# Side-chain requirements of a minibinder for an archaeal protein-glutamate methylesterase

The starting design is a 71-residue helical minibinder, modelled against an archaeal protein-glutamate methylesterase/protein-glutamine glutaminase. The target sequence may represent a single domain of that protein.

Target: MTKTVMVVDDVPDVLTSIVQILDANRYKTIKAKDGQECLEELKVEIPDVILLDIMMPGLTTQEILDNIDRDRRLAEVKIIFMTAIHLLEAEERGLLASQRVVGFIEKPFSIKRMLDAIEKNT

Starting design: SEKIEGYKRLARRLFPEIERVARRLARHIAAGGAAMRPKVEEDRIELFDLIGRYVLALQLVPFFEERERRQ

Structure prediction before any mutation:
Amino acid sequence: MTKTVMVVDDVPDVLTSIVQILDANRYKTIKAKDGQECLEELKVEIPDVILLDIMMPGLTTQEILDNIDRDRRLAEVKIIFMTAIHLLEAEERGLLASQRVVGFIEKPFSIKRMLDAIEKNT
Amino acid sequence: SEKIEGYKRLARRLFPEIERVARRLARHIAAGGAAMRPKVEEDRIELFDLIGRYVLALQLVPFFEERERRQ
């Protein structure tokens, strides 16, 4: 059974790199360059996990979470943050309070750590 | 392979950018004062982004080399 991972990151070479890692590990991938594209893709396809960068222009991370929380189709979707900000700062922003947030990966990250987090939550 | 050479090329391109931004950051820190704080923060963010991209590219070279060797 193929699991689907959405990758949301505004840096093109990071987005491409992560998609290639996931493809090599037999995940189906959905990519989005920002929060607006993320929400549009969620209207079309429901992933098992979203790898979500929280330092993107446009919609805030909380706005993205709120939109996901309002959509009953997305009730089982899990979020792993993948970002350059430190865990303490994310915690201070309240971003880790939701039960759907199941992981937090600081950049720069190891490929193994990313894949382990996804496997645990798919 | 094309993928492997692509990531090597990306790493080679990113390293001079890291050096350039690091030098600019050092100059802004040395200039000092409250007026420079926004420039220091901008440089710090840019530098961290470049380093992250560089480290990822460097990881992908052996990642795909090993995968291609097993095929």
């Amino acid at each position: 059974m193929t699991k689907t991972v959405m990758v949301v990151d505004d840096v093109p070479d990071v987005l491409t790199s992560i998609v290639q890692i996931l493809d090599a590990n037999r995940y189906k991938t959905i990519k989005a360059k920002d929060g607006q594209e993320c929400l549009e893709e969620l209207k079309v396809e429901i992933p098992d996990v979203i790898l979500l960068d929280i330092m993107m222009p446009g919609l805030t991370t909380q706005e993205i979470l709120d939109n996901i929380d309002r959509d009953r189709r997305l009730a089982e979707v899990k979020i792993i943050f993948m970002t350059a900000i430190h865990l303490l700062e994310a915690e201070e922003r309240g971003l880790l309070a939701s039960q759907r947030v199941v992981g937090f990966i600081e950049k720069p990250f190891s490929i193994k750590r990313m894949l382990d987090a996804i496997e645990k939550n798919t | 392979s094309e993928k492997i050479e692509g990531y090597k090329r990306l790493a080679r391109r990113l390293f001079p950018e890291i050096e350039r931004v690091a030098r600019r950051l050092a100059r802004h820190i040395a200039a000092g004062g409250a007026a420079m704080r926004p420039k220091v923060e901008e440089d710090r963010i840019e530098l961290f982004d470049l380093i992250g991209r560089y480290v990822l590219a460097l990881q992908l070279v052996p990642f795909f080399e090993e995968r291609e060797r097993r095929q």

All structures and effects on binding described here are a prediction model's estimates, presumably reasonable, and none has been measured.

The binder's second helix forms most of the interface. Its Arg53 makes a salt bridge with target Asp13, and its Gln59 hydrogen-bonds to the target backbone at Phe109 and Ile111. Binder Val55, Leu56, Leu60 and Phe63 cover a largely nonpolar surface that includes target Val14, Ile21, Pro108, Phe109 and Ile111. From the first helix, Lys3, Tyr7 and Leu10 reach the target helix carrying Asp13, Ser17 and Gln20.

Each variant is compared with the parent sequence, meaning the best design up to that point. All substitutions are in the binder.

## 1. L56K + F64L

L56K + F64L greatly reduces predicted binding. In the parent sequence, Leu56 lies against target Val14, Ser17 and Phe109, and Phe64 against target Gln20; the variant cannot be placed reliably on the target. Burying a lysine charge among nonpolar groups is a plausible cause, although this pair does not separate the two substitutions.

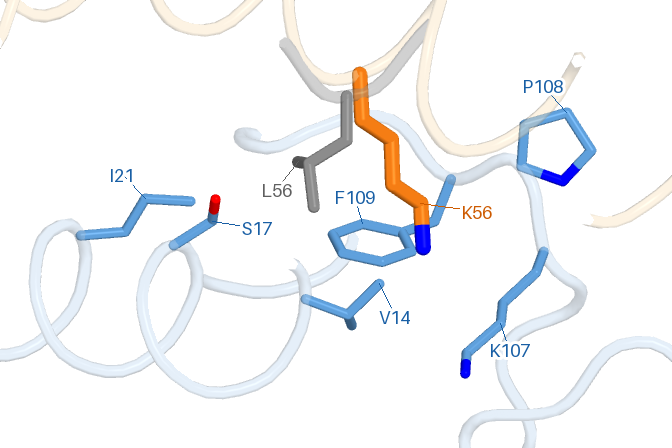
L56K overlaid on the parent pose, with the old side chain in gray, the new one in orange and target residues, including Val14, Ser17 and Phe109, in blue. The close-ups each come from a single predicted structure, whose polar contacts are dashed; a bond that most other predictions lack is treated as absent in the text.

## 2. F15R + F64L

Predicted binding is also sharply reduced by F15R + F64L, and no dependable binding mode emerges. Binder Phe15, in the first helix, has no persistent contact with the target, so any harm from arginine there may be indirect, perhaps through the binder's own packing. The change beside target Gln20 could also contribute.

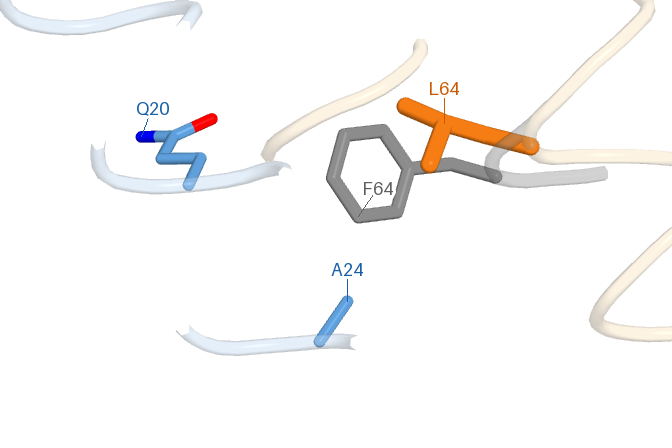
F64L overlaid on the parent pose, near target Gln20 and Ala24.

## 3. Y7H

Y7H leaves predicted binding about the same and is not retained. Histidine preserves the hydrogen bond to target Gln20 but gives up tyrosine's packing against Ser17 and Gln20. Elsewhere, binder Asp49 gains a salt bridge with target Lys107 while binder Leu56 loses some packing, so gains and losses may offset one another.

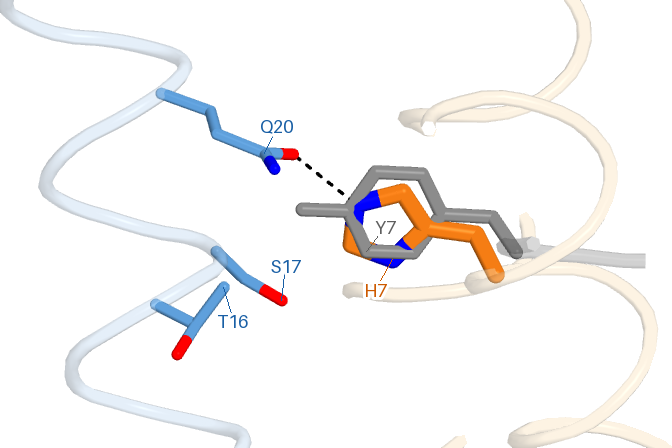
Y7H beside target Thr16, Ser17 and Gln20.

## 4. L60K

L60K causes a large reduction in predicted binding. Binder Leu60 sits against target Ser17, Ile21 and Ile111, and with lysine the complex has no well-defined arrangement. The isoleucines offer nothing to compensate a charge removed from water, which probably explains the loss.

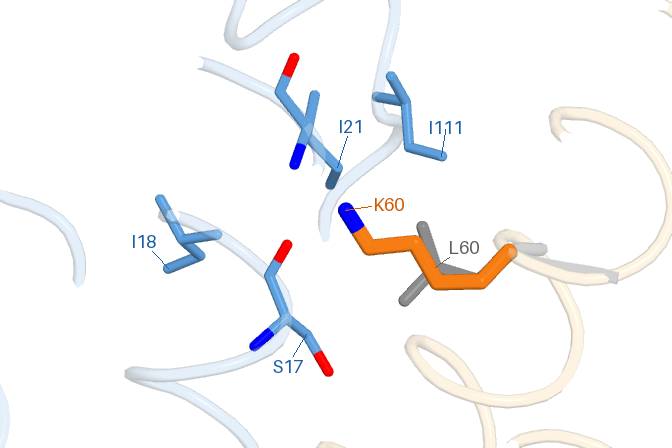
L60K superimposed on the parent pose, among target Ser17, Ile18, Ile21 and Ile111.

## 5. L60M

L60M improves predicted binding and enters the parent sequence. Methionine keeps the contacts with target Ser17 and Ile21, though not Ile111. Binder Tyr7 gains a hydrogen bond to target Ser17, and binder Lys3 loses its packing against target Gln20. A flexible, unbranched nonpolar chain may let the helices settle more favorably.

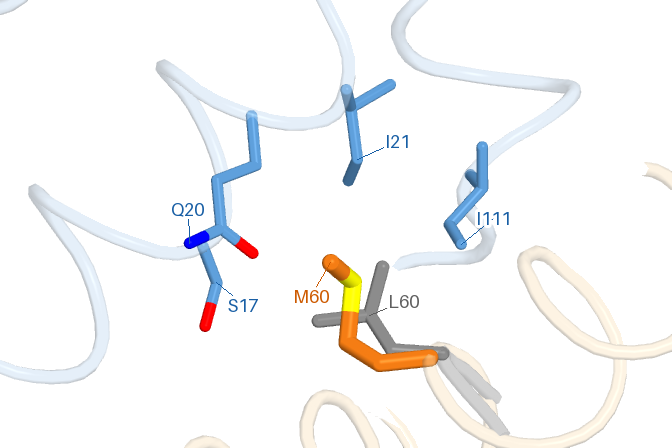
L60M with target Ser17, Gln20, Ile21 and Ile111.

## 6. K3V + F63Q

With K3V + F63Q, predicted binding is much reduced and the binder's placement becomes uncertain. Binder Lys3 only grazes target Gln20, whereas Phe63 covers target Ile21, Ala24 and Ile111. Exchanging that ring for a polar amide is the likelier cause, though it is not tested alone.

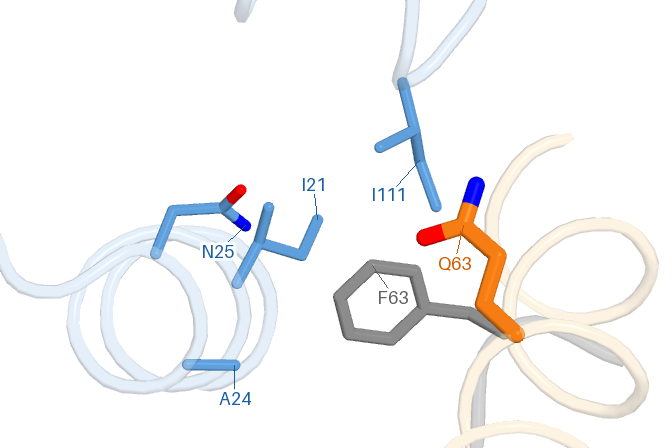
F63Q overlaid on the parent pose, facing target Ile21, Ala24, Asn25 and Ile111.

## 7. R53S

R53S strongly reduces predicted binding. Arginine rests against target Val11 and pairs its charged tip with target Asp13. Serine, short and neutral, loses the salt bridge and only brushes target Val11 and Val14, suggesting that this position needs reach, positive charge or both.

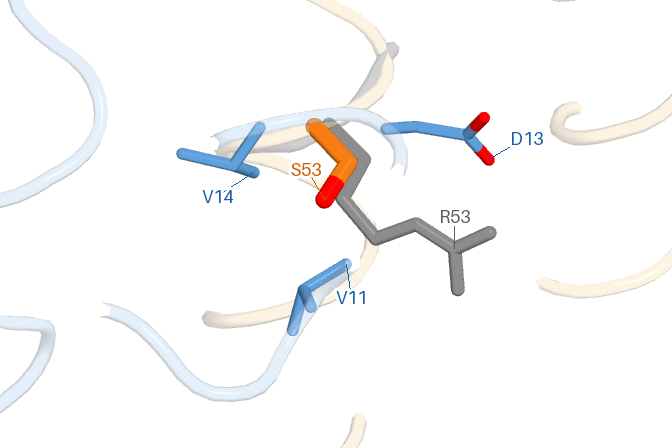
R53S near target Val11, Asp13 and Val14.

## 8. E41Y + F48T

Predicted binding is improved by E41Y + F48T, and both substitutions are carried forward. Where Glu41 has no lasting contact, Tyr41 lies against target Glu89 and hydrogen-bonds to it. Thr48 meets target Ala84 and Lys107, whereas the bulkier Phe48 scarcely engages Ala84.

Nearby, binder Ile45 gains packing against target Ala84 and Ile85, and binder Asp49 forms a salt bridge with target Lys107, while Tyr7, Leu56 and Arg67 of the binder give up some contact. The earlier part of the second helix appears to seat more closely, but neither substitution can be credited separately.

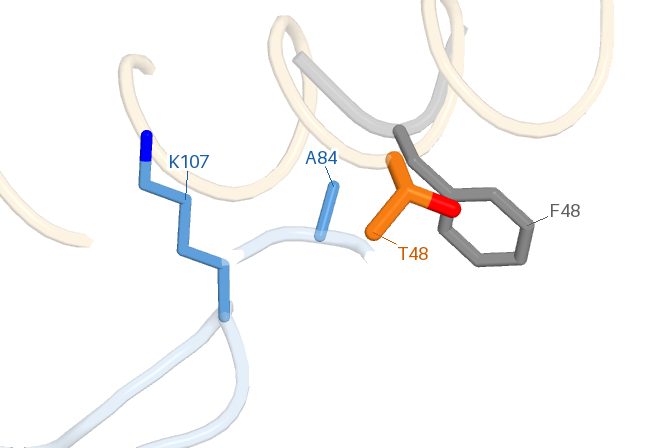
F48T beside target Ala84 and Lys107.

## 9. L10K + D49W

L10K + D49W reduces predicted binding. Lys10 adds a salt bridge with target Asp13, but Trp49 forfeits the one with target Lys107 and finds no stable partner. Binder Tyr41 also leaves target Glu89, and binder Ile45 leaves target Ala84. Loosening this end of the interface seems to outweigh the gains elsewhere.

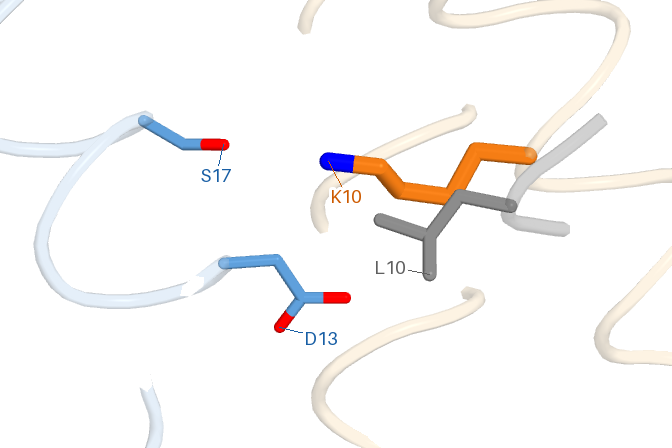
L10K with target Asp13 and Ser17.

## 10. R53F + M60R

A large reduction in predicted binding follows R53F + M60R, with no credible docked arrangement. Phenylalanine cannot reproduce the salt bridge to target Asp13, and Arg60 brings a charge to the site beside target Ile21. Either could suffice, given the results for R53S and L60K.

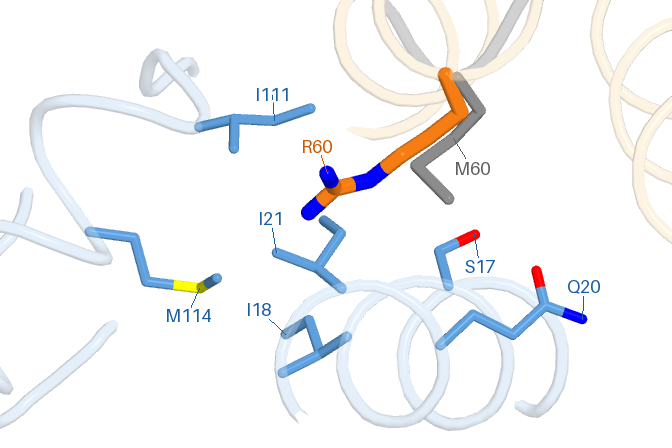
M60R superimposed on the parent pose, among target residues including Ser17, Ile21 and Ile111.

## 11. L56V

L56V greatly reduces predicted binding. Leucine contacts target Val14 and Ser17, while the valine variant has no reliable placement. Valine is shorter, branches next to the backbone and suits helices less well, so this site apparently depends on shape and reach as well as nonpolar character.

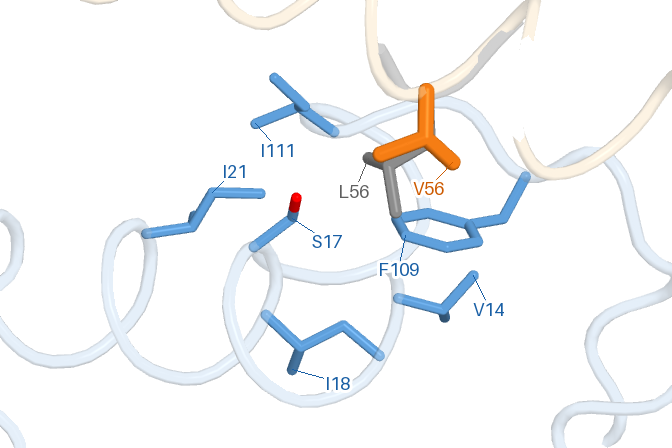
L56V with target residues including Val14, Ser17 and Phe109.

## 12. G52F

Predicted binding is essentially unchanged by G52F, and the parent sequence keeps glycine. Gly52, in the second helix, hardly reaches target Pro108, whereas the ring contacts target Val14, Lys107, Pro108 and Phe109. Binder Val55 loses its hold on Pro108, however, so the new packing may partly replace existing packing.

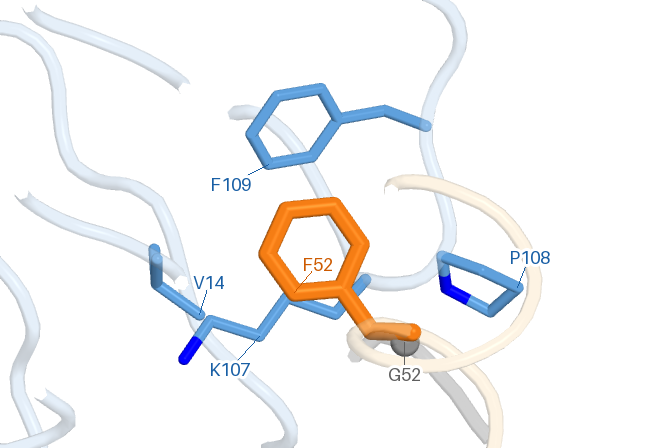
G52F among target Val14, Lys107, Pro108 and Phe109.

## 13. R67L

R67L improves predicted binding and is adopted into the parent sequence. Both side chains lie against target Ala24 from near the end of the second helix, so the contacts do not explain the gain. Leucine may simply be a better neighbor for alanine's methyl group than a flexible, charged arginine.

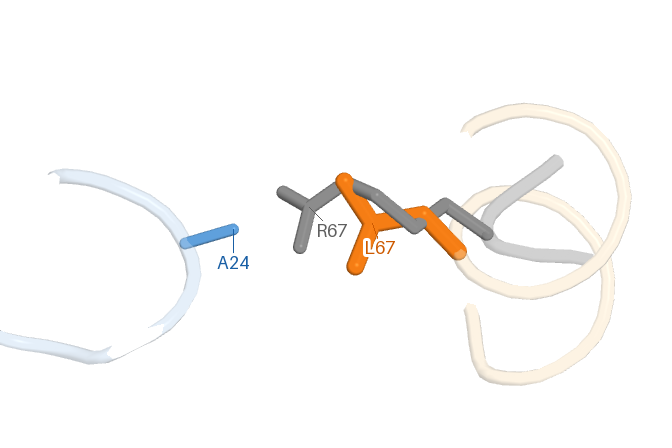
R67L beside target Ala24.

## 14. Y7R + T48I

For Y7R + T48I, predicted binding is severely reduced, and the binder's position is unresolved. In the parent sequence, Tyr7 hydrogen-bonds to target Ser17 and Gln20, while Thr48 fits against target Ala84 and Lys107. Separate parts of the interface change together, so this variant alone cannot locate the cause.

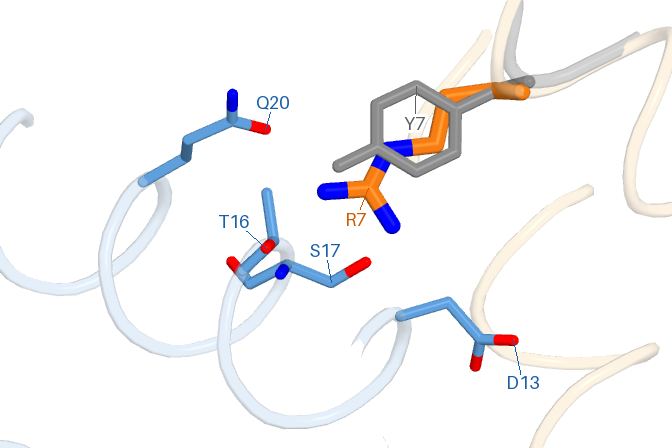
Y7R overlaid on the parent pose, near target Asp13, Thr16, Ser17 and Gln20.

## 15. F64L

F64L alone makes little difference to predicted binding and is not kept. Leucine only skims target Gln20, but binder Met60 takes up contact with that residue. This tolerance points to L56K and F15R as the damaging substitutions in variants 1 and 2, although the parent sequence has since changed.

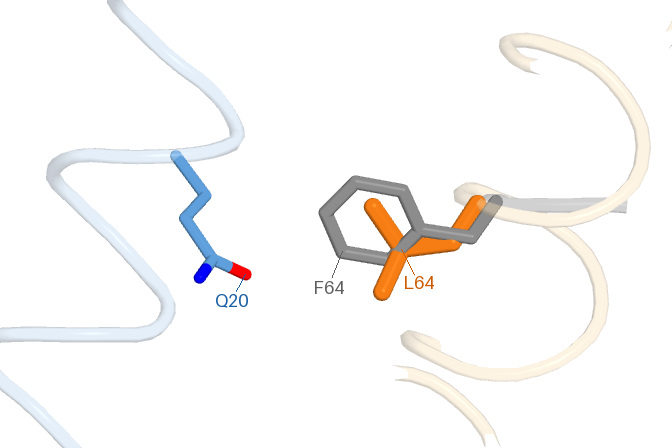
F64L next to target Gln20.

## 16. M60N

Predicted binding is far lower with M60N. Methionine lies against target Ser17 and Ile21, and the shorter, polar asparagine yields no trustworthy model of the complex. Together with the lysine and arginine variants, this suggests that position 60 needs a sizeable nonpolar side chain and that neutrality is not enough.

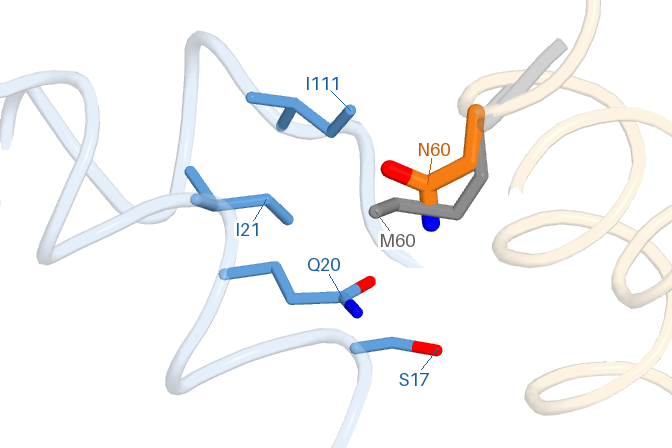
M60N superimposed on the parent pose, with target Ser17, Gln20, Ile21 and Ile111.

## 17. I18V

I18V leaves predicted binding effectively unchanged, and the parent sequence stands. Neither residue at this first-helix position makes sustained contact with the target, and the binder seems to accommodate the slightly smaller side chain.

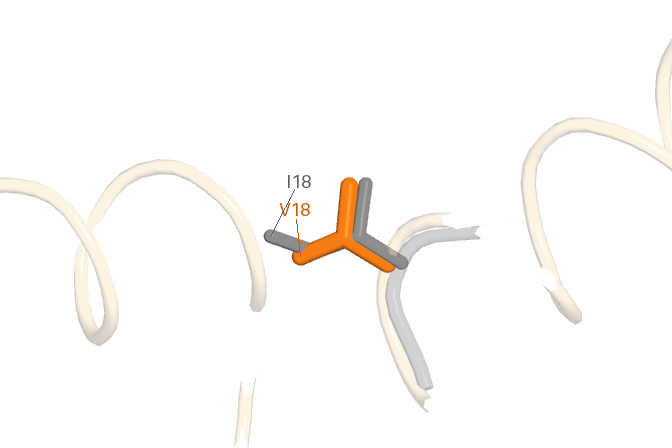
I18V, with no target residue close enough to be drawn.

## 18. Y41R + R53N

Y41R + R53N sharply reduces predicted binding. Arg41 forms a salt bridge with target Glu89 but also approaches the like-charged target Arg93. Binder Asn53 retains contact with target Val14 while losing Val11 and the Asp13 salt bridge. Binder Asp49 comes close to the target's Asp53, another like charge, and binder Ile45, Thr48 and Leu67 lose packing. By analogy with R53S, removing the arginine could explain much of the effect, with repulsion possibly adding to it.

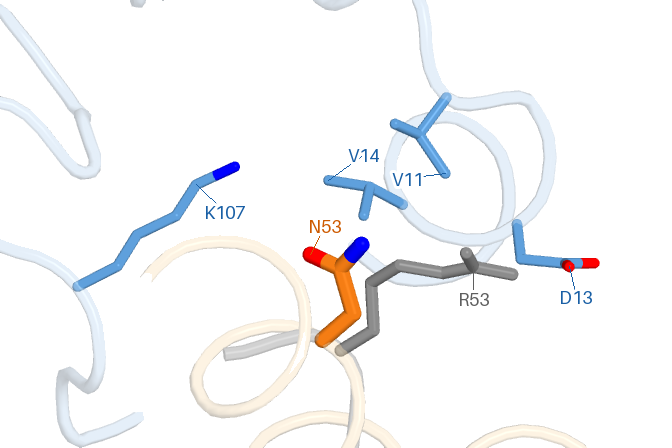
R53N near target Val11, Asp13, Val14 and Lys107.

## 19. Y7R

With Y7R alone, predicted binding stays about level, and tyrosine is retained. Arginine loses the packing against target Ser17 but preserves the hydrogen bonds to Ser17 and Gln20. As with histidine, hydrogen bonding appears sufficient here. The loss in variant 14 therefore probably arises from T48I or from the combination.

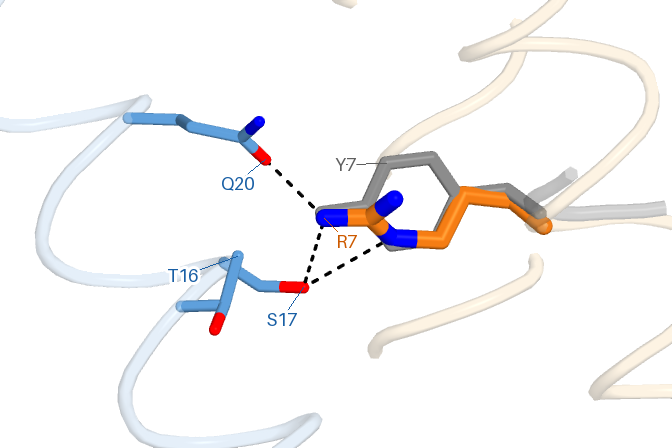
Y7R beside target Thr16, Ser17 and Gln20.

## The best design and what the target favors

The best design is variant 13, which carries E41Y + F48T + L60M + R67L. Its predicted binding is greatly improved over the starting design, and its interface is modelled with confidence.

Final design: SEKIEGYKRLARRLFPEIERVARRLARHIAAGGAAMRPKVYEDRIELTDLIGRYVLALQMVPFFEELERRQ

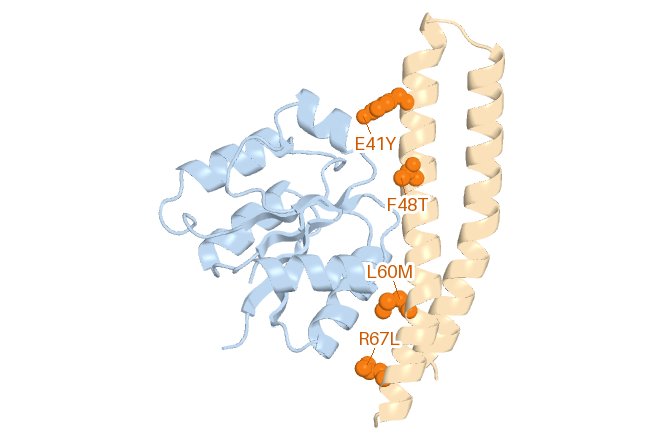
The final complex, with the target in pale blue, the binder in pale orange and side chains that differ from the start as orange spheres.

The predictions favor a nonpolar stripe along the binder's second helix, facing target Val14, Ser17, Ile21, Ala24 and Ile111. It comprises leucine at 56, methionine in preference to leucine at 60, probably phenylalanine at 63, and leucine over arginine at 67. Beside it, binder Arg53 pairs with target Asp13, and every variant lacking it fares much worse. Binder Gln59 hydrogen-bonds to the target backbone, although no variant tests its importance.

Toward target Ala84, Glu89 and Lys107, the predictions favor binder Tyr41 and Thr48 as a pair, with Asp49 supplying a salt bridge. Binder position 7 accepts several hydrogen-bonding side chains, and G52F, F64L and I18V are tolerated without benefit.

The clearest changes to avoid are charged or polar residues at 60, valine at 56 and loss of Arg53. Evidence from paired substitutions also argues against lysine at 56, arginine at 15, isoleucine at 48, tryptophan at 49 and glutamine at 63.